A methionine set beside a pair of aspartates marked this largely helical site on the bacterial putative cysteine-rich protein YhjQ, the target of a nanobody design. All structures were modelled, and all effects on binding were predicted from those models rather than measured.

Target: MSHEKYQSCIEICQACAVVCEHCTSACLNEQDIQALKRCLQLNRDCADMCILAANLMARGSQFAVQICALCADICKACGDECDKHKHMEHCRRCAEACYRCEEECRKMTKAAKAA

Starting nanobody, numbered sequentially along the chain: QVQLVESGGGLVQPGGSLRLSCAASGSISDYSLRGWYRQAPGKQRELVAHILRSGYTIYADSVKGRFTISRDNAKNTVYLQMNSLKPEDTAVYYCNELSVRPRGGGRRGFSISNSWGQGTQVTVSS

A model of the two together, with the target as the first chain:
Amino acid sequence: MSHEKYQSCIEICQACAVVCEHCTSACLNEQDIQALKRCLQLNRDCADMCILAANLMARGSQFAVQICALCADICKACGDECDKHKHMEHCRRCAEACYRCEEECRKMTKAAKAA
Amino acid sequence: QVQLVESGGGLVQPGGSLRLSCAASGSISDYSLRGWYRQAPGKQRELVAHILRSGYTIYADSVKGRFTISRDNAKNTVYLQMNSLKPEDTAVYYCNELSVRPRGGGRRGFSISNSWGQGTQVTVSS
């Protein structure tokens, strides 16, 4: 029941986490890894937060909506950082996934706060 | 752990204003949201407003246009400006911070901590 209400957001968060993990792996194979330190840090935080949000939504946790709001903020920060490196395909894809996830999390958070 | 100290509650006539403050001390997370919940006698605790460290705000529909949440990063303090108060706003108002922190011990992921202030009474009565 509760996971059906959140299903679109859960799927978007799960997809975003996978893209962030792929981007992390791809960034570690780049020659100028020093330029990508912030991207790597944000990719890890974003992936971890997206999985936390998805799991809480799937369980119907009392914290799901609040964590989703934080997830949106991290997704924006990660998207913005990855967008700085969009000449690399994996960073461009990661930025797009992060922005989609941010949008979905914001939508879900607004809908849930309507008492 | 974050410790929260609330202030600013009191008795006010309908149509009046109050400003609540919530100062935080202790270990501060990069990923947190601070807000206000309220509980009237015989009712469930309900969200009033949240503000994230980014400045993004969320309001319950019942307070939109009358209440404004804001933050002062230098003082690590969140404010709730409550205007056009109604008897229905009478409740104990609780400051809340939900934050996430690295799990520690080399483990991946975040743990959640949820902190509450002790509450401050707001009474709107003629």
């Amino acid at each position: 029941m509760s996971h059906e209400k959140y299903q679109s957001c859960i799927e978007i968060c799960q997809a975003c986490a996978v893209v962030c993990e792929h981007c992390t792996s791809a960034c570690l194979n780049e020659q100028d890894i020093q330029a990508l330190k912030r991207c790597l840090q944000l990719n890890r935080d974003c992936a971890d937060m997206c999985i936390l949000a998805a799991n809480l939504m799937a369980r119907g946790s009392q914290f799901a909506v609040q964590i989703c709001a934080l997830c949106a903020d991290i997704c924006k920060a990660c998207g913005d950082e990855c967008d700085k490196h969009k000449h690399m395909e994996h960073c461009r894809r990661c930025a797009e996934a992060c922005y989609r996830c941010e949008e979905e999390c914001r939508k879900m958070t607004k809908a849930a706060k309507a008492a | 752990q974050v410790q929260l100290v609330e202030s600013g509650g009191g008795l006010v006539q309908p149509g009046g204003s109050l400003r609540l403050s919530c100062a935080a001390s202790g270990s501060i997370s990069d990923y947190s949201l601070r807000g206000w919940y309220r509980q009237a006698p015989g009712k469930q605790r309900e969200l009033v407003a949240h503000i994230l460290r980014s400045g993004y705000t969320i309001y319950a529909d019942s307070v939109k246009g009358r209440f404004t949440i804001s933050r002062d990063n230098a003082k690590n303090t969140v404010y709730l400006q409550m205007n056009s108060l109604k008897p229905e706003d009478t409740a104990v108002y609780y400051c809340n911070e939900l934050s996430v922190r690295p799990r520690g011990g080399g483990r991946r992921g975040f743990s959640i901590s949820n902190s509450w202030g002790q509450g401050t009474q707001v009474t709107v009565s003629s």

Each variant was built on, and compared with, the best design so far, called the template. All mutations were in the nanobody.

Y31G removed a CDR1 tyrosine that hydrogen-bonded to target D45 and packed against D45, M49 and I74. The variant's predicted binding fell far below the template's. No reliable pose emerged, probably because glycine could neither cover the hydrophobic patch nor reach the aspartate.

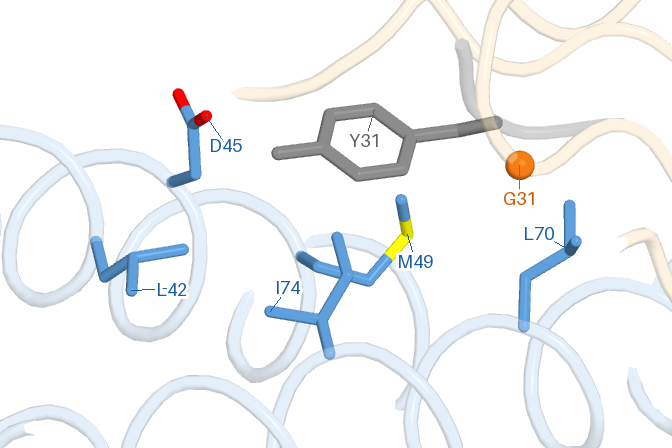
Y31G overlaid on the template's pose near target D45, M49 and I74, with the old side chain gray, the new residue orange and target residues blue. The close-ups each come from a single predicted structure, whose polar contacts are dashed; the text counts only contacts that most of the models share.

N114D changed a CDR3 asparagine resting against target F63. It made predicted binding no different, and the template stayed. The similarly sized aspartate kept the contact, suggesting tolerance of a charge here.

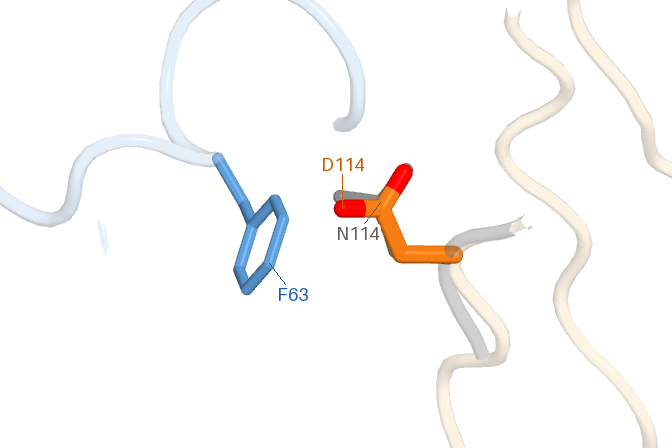
N114D beside target F63.

S54I+F110Y altered a CDR2 serine that hydrogen-bonded to target D73 and a CDR3 phenylalanine that lay against target D45, D48 and M49. According to the prediction, the pair made the nanobody far worse at holding the target. The model found no convincing pose. Isoleucine could not supply the hydrogen bond, but either mutation might have been responsible.

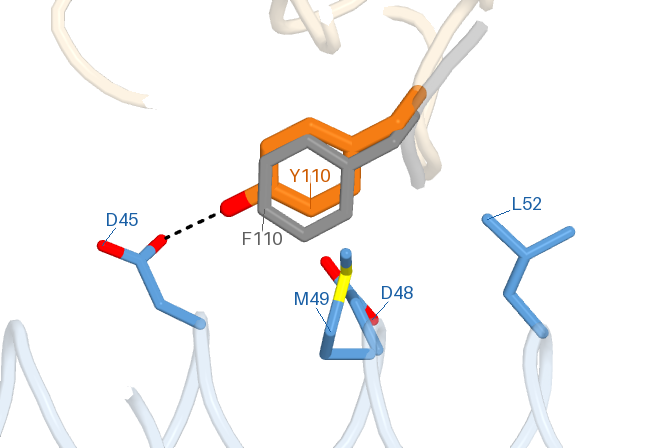
F110Y near target D45, D48, M49 and L52.

F110M exchanged that same ring on target D45, D48 and M49 for a flexible chain. After this mutation, the nanobody was expected to bind far more loosely. Its placement became uncertain, so hydrophobicity alone apparently could not substitute for a flat, rigid ring.

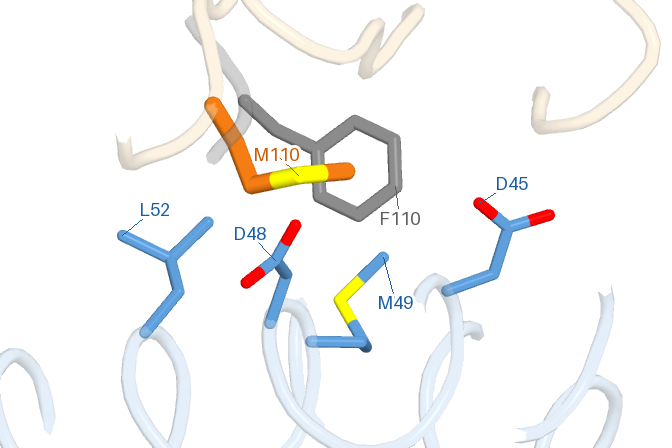
F110M near target D45, D48, M49 and L52.

S32Y+F110W enlarged both a CDR1 serine that grazed target L70 and the phenylalanine over target D45, D48 and M49. The variant greatly underperformed the template in predicted binding. It had no dependable pose, and either larger ring could have crowded the interface.

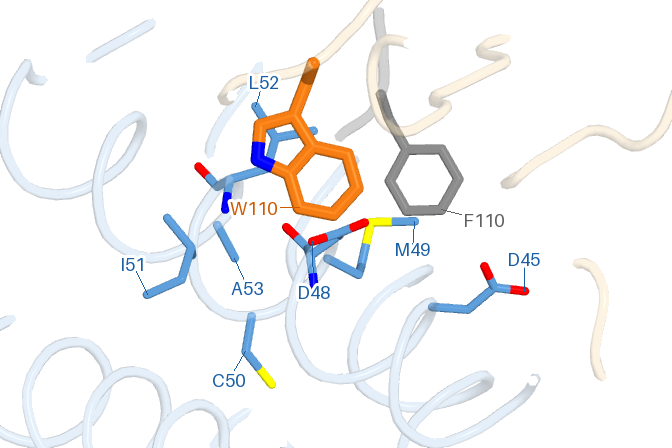
F110W overlaid on the template's pose near target D45, D48, M49 and L52.

F110Y, now alone, added a hydroxyl to the ring packed on target D45, D48 and M49. It made predicted binding much weaker. No credible pose remained, showing that this mutation was enough to account for the S54I+F110Y result. The hydroxyl may have lacked room or a suitable partner.

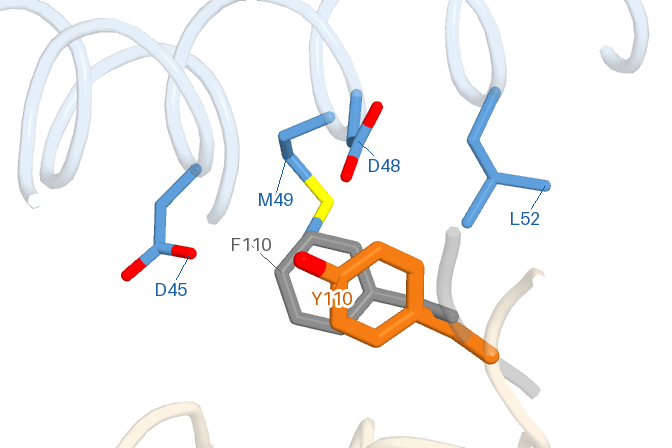
F110Y as a single mutation near target D45, D48, M49 and L52.

Y56N+R108A replaced a CDR2 tyrosine lying on target R106 and a CDR3 arginine that formed salt bridges with target E21 and D48, despite sitting close to the target's like-charged R44. The prediction had the nanobody holding the target far less well. The pose was unresolved. Losing the salt bridges was a plausible cause, though inseparable from losing the tyrosine.

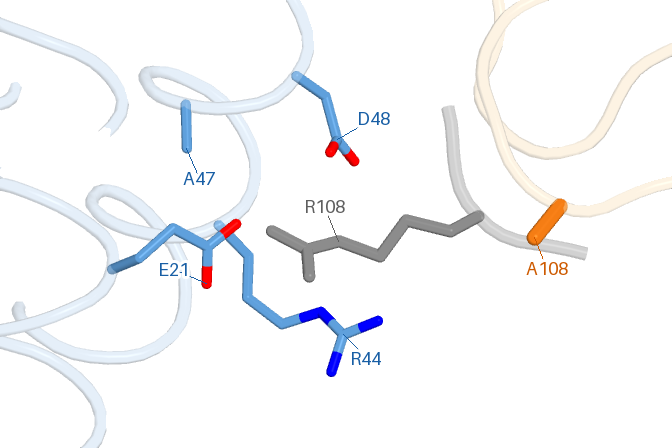
R108A overlaid on the template's pose near target E21, R44 and D48.

I58P put proline in place of a CDR2 isoleucine touching target T109 and K113. Afterwards, the nanobody was predicted to bind much more loosely. It could not be placed with confidence, perhaps because proline, rigid and lacking a backbone NH, distorted the strand.

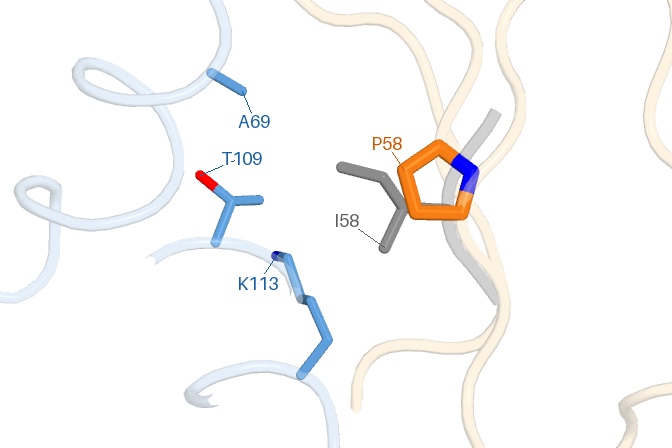
I58P overlaid on the template's pose near target A69, T109 and K113.

N114E lengthened the side chain against target F63 and made it acidic. The variant's predicted binding outperformed the template's, and it became the new template. Glutamate still packed on F63, although nanobody N96 lost its hydrogen bond to target Q66. Since aspartate had made no difference, the extra reach seemed more relevant than the charge.

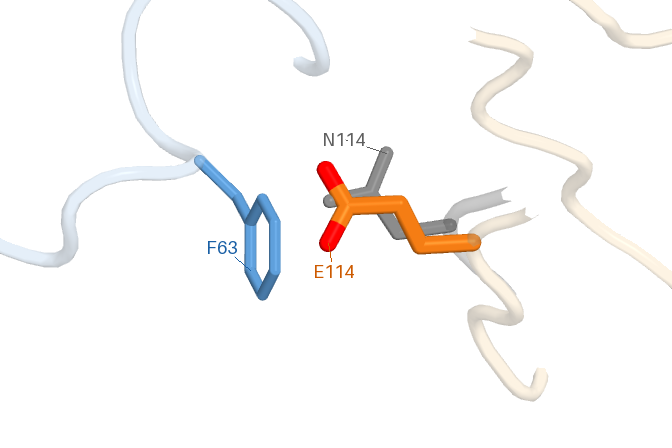
N114E beside target F63.

D30R+L33M changed two CDR1 residues, an aspartate with no lasting target contact and a leucine against target Q66 and L70. The pair made predicted binding weaker and was dropped. R30 found no steady partner and M33 kept the leucine's contacts, while nanobody H50 lost touch with Q66. Neither mutation could be singled out as the cause.

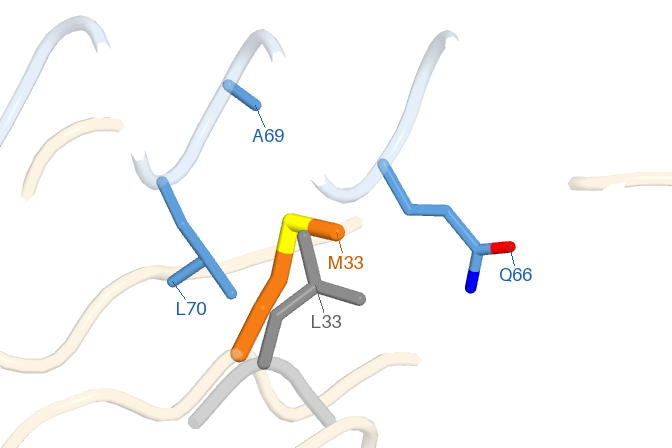
L33M near target Q66, A69 and L70.

S32K+S54G replaced the serine brushing target L70 and the serine hydrogen-bonded to target D73. By the prediction, this left the nanobody far worse at holding the target. No trustworthy pose was found. The missing hydroxyl, a looser CDR2 or a lysine forced toward hydrophobic L70 could each have contributed.

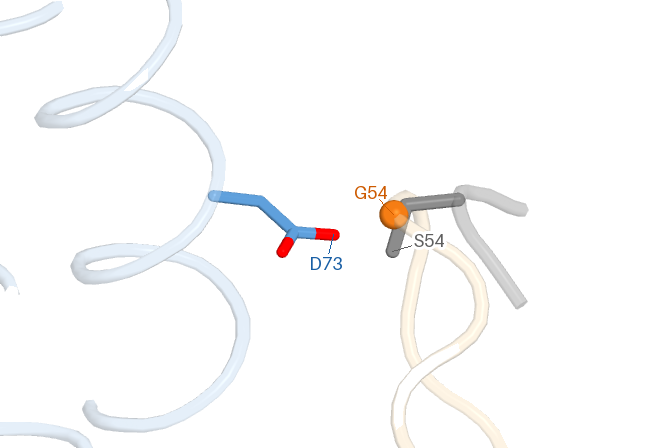
S54G overlaid on the template's pose beside target D73.

L33M+R34M revisited the leucine on target Q66 and L70, together with a neighboring arginine that made no steady target contact. After these mutations, the nanobody was expected to bind tighter, and both entered the template. M33 retained the leucine's partners and M34 stayed off the target, while nanobody Y56 gained contact with target T109 and nanobody I58 with target Q66. A small adjustment of CDR2 might explain the gain. L33M had also appeared in a weaker variant, so its partner mutation apparently mattered, but neither was tested alone.

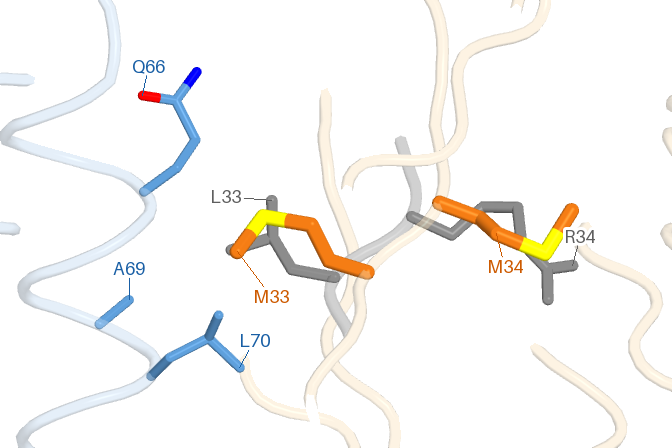
L33M and R34M, shown with target Q66, A69 and L70.

F110R put a positive charge in place of the ring on target D45, D48 and M49. Predicted binding came out far below the template's. There was no well-defined pose despite the nearby aspartates, which suggested that this spot needed shape and nonpolar packing more than an opposite charge.

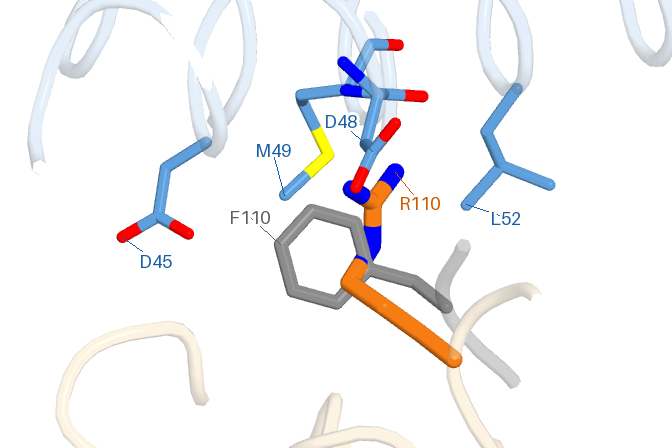
F110R overlaid on the template's pose near target D45, D48, M49 and L52.

I58L moved the branch point of the isoleucine now touching target Q66, T109 and K113. It left predicted binding about the same and was not kept. Leucine packed on target Q66 and A69, nanobody Y56 traded packing on T109 for a hydrogen bond to it, and nanobody H50 lost contact with Q66. These changes seemed to offset one another.

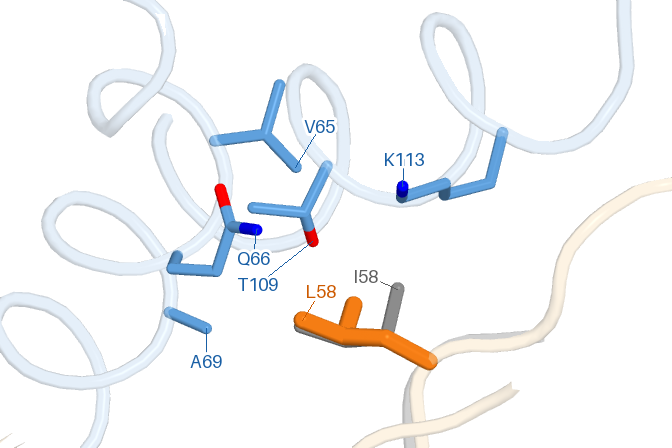
I58L near target Q66, A69, T109 and K113.

E114Q removed the charge from the glutamate against target F63 while preserving its length. According to the prediction, it made the nanobody better at holding the target, and it was carried forward. The contact with F63 persisted, so no new partner explained the gain. A long, neutral side chain may have been easier to shield from water beside the ring, although charge had mattered little in the shorter aspartate.

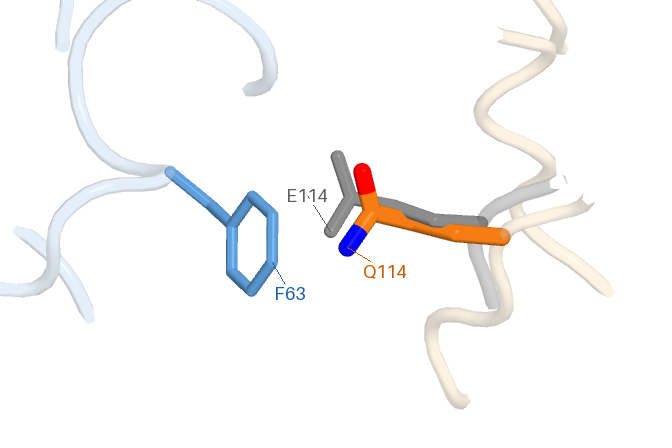
E114Q beside target F63.

Y31W+F110E changed the tyrosine on target D45, M49 and I74 and the phenylalanine on target D45, D48 and M49. After this pair, the nanobody was predicted to bind far more loosely. W31 kept M49 and I74 but lost D45, and E110 made no steady contact, plausibly repelled by the aspartates. Nanobody R108 lost its salt bridge to target E21, and nanobody H50 its contact with target Q66. New packing by nanobody L52, Y56 and P102, on target D73, R106 and D48 respectively, evidently did not compensate.

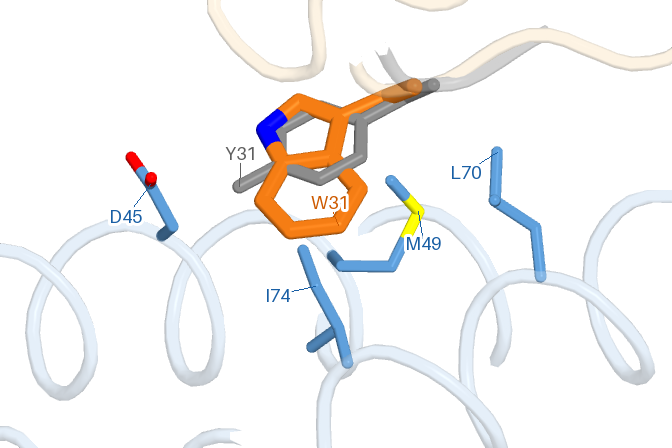
Y31W near target D45, M49, L70 and I74.

The best design overall carried L33M+R34M+N114Q. It had a confidently modelled interface and was predicted to bind far better than the starting nanobody.

Final nanobody: QVQLVESGGGLVQPGGSLRLSCAASGSISDYSMMGWYRQAPGKQRELVAHILRSGYTIYADSVKGRFTISRDNAKNTVYLQMNSLKPEDTAVYYCNELSVRPRGGGRRGFSISQSWGQGTQVTVSS

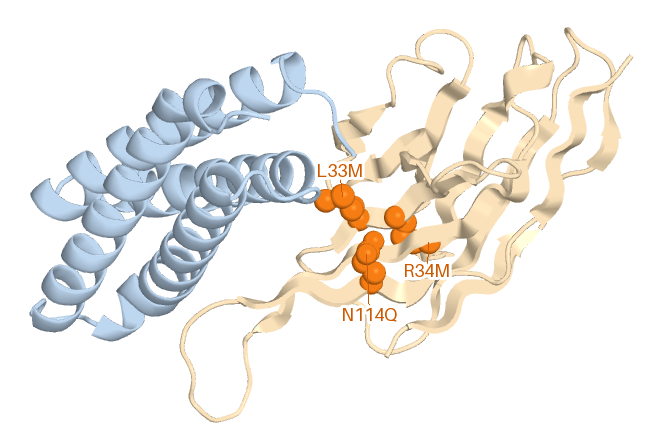
The final complex, with the target pale blue, the nanobody pale orange and the side chains that differ from the start as orange spheres.

The predictions favored covering target M49 and its neighboring aspartates with nanobody Y31 and F110, the tyrosine also hydrogen-bonding to target D45. Every variant that replaced F110, whether with a flexible, larger, polar or charged side chain, fared far worse, as did glycine at nanobody position 31. Nanobody R108, paired with target E21 and D48, and nanobody S54, bonded to target D73, also looked worth preserving, although they were only changed alongside other residues.

Elsewhere, the predictions favored a long, neutral glutamine at nanobody position 114 against target F63, and methionines at nanobody positions 33 and 34 as a pair, the first lying on target Q66 and L70. Nanobody position 58, near target Q66, accepted either isoleucine or leucine, while proline there was strongly disfavored.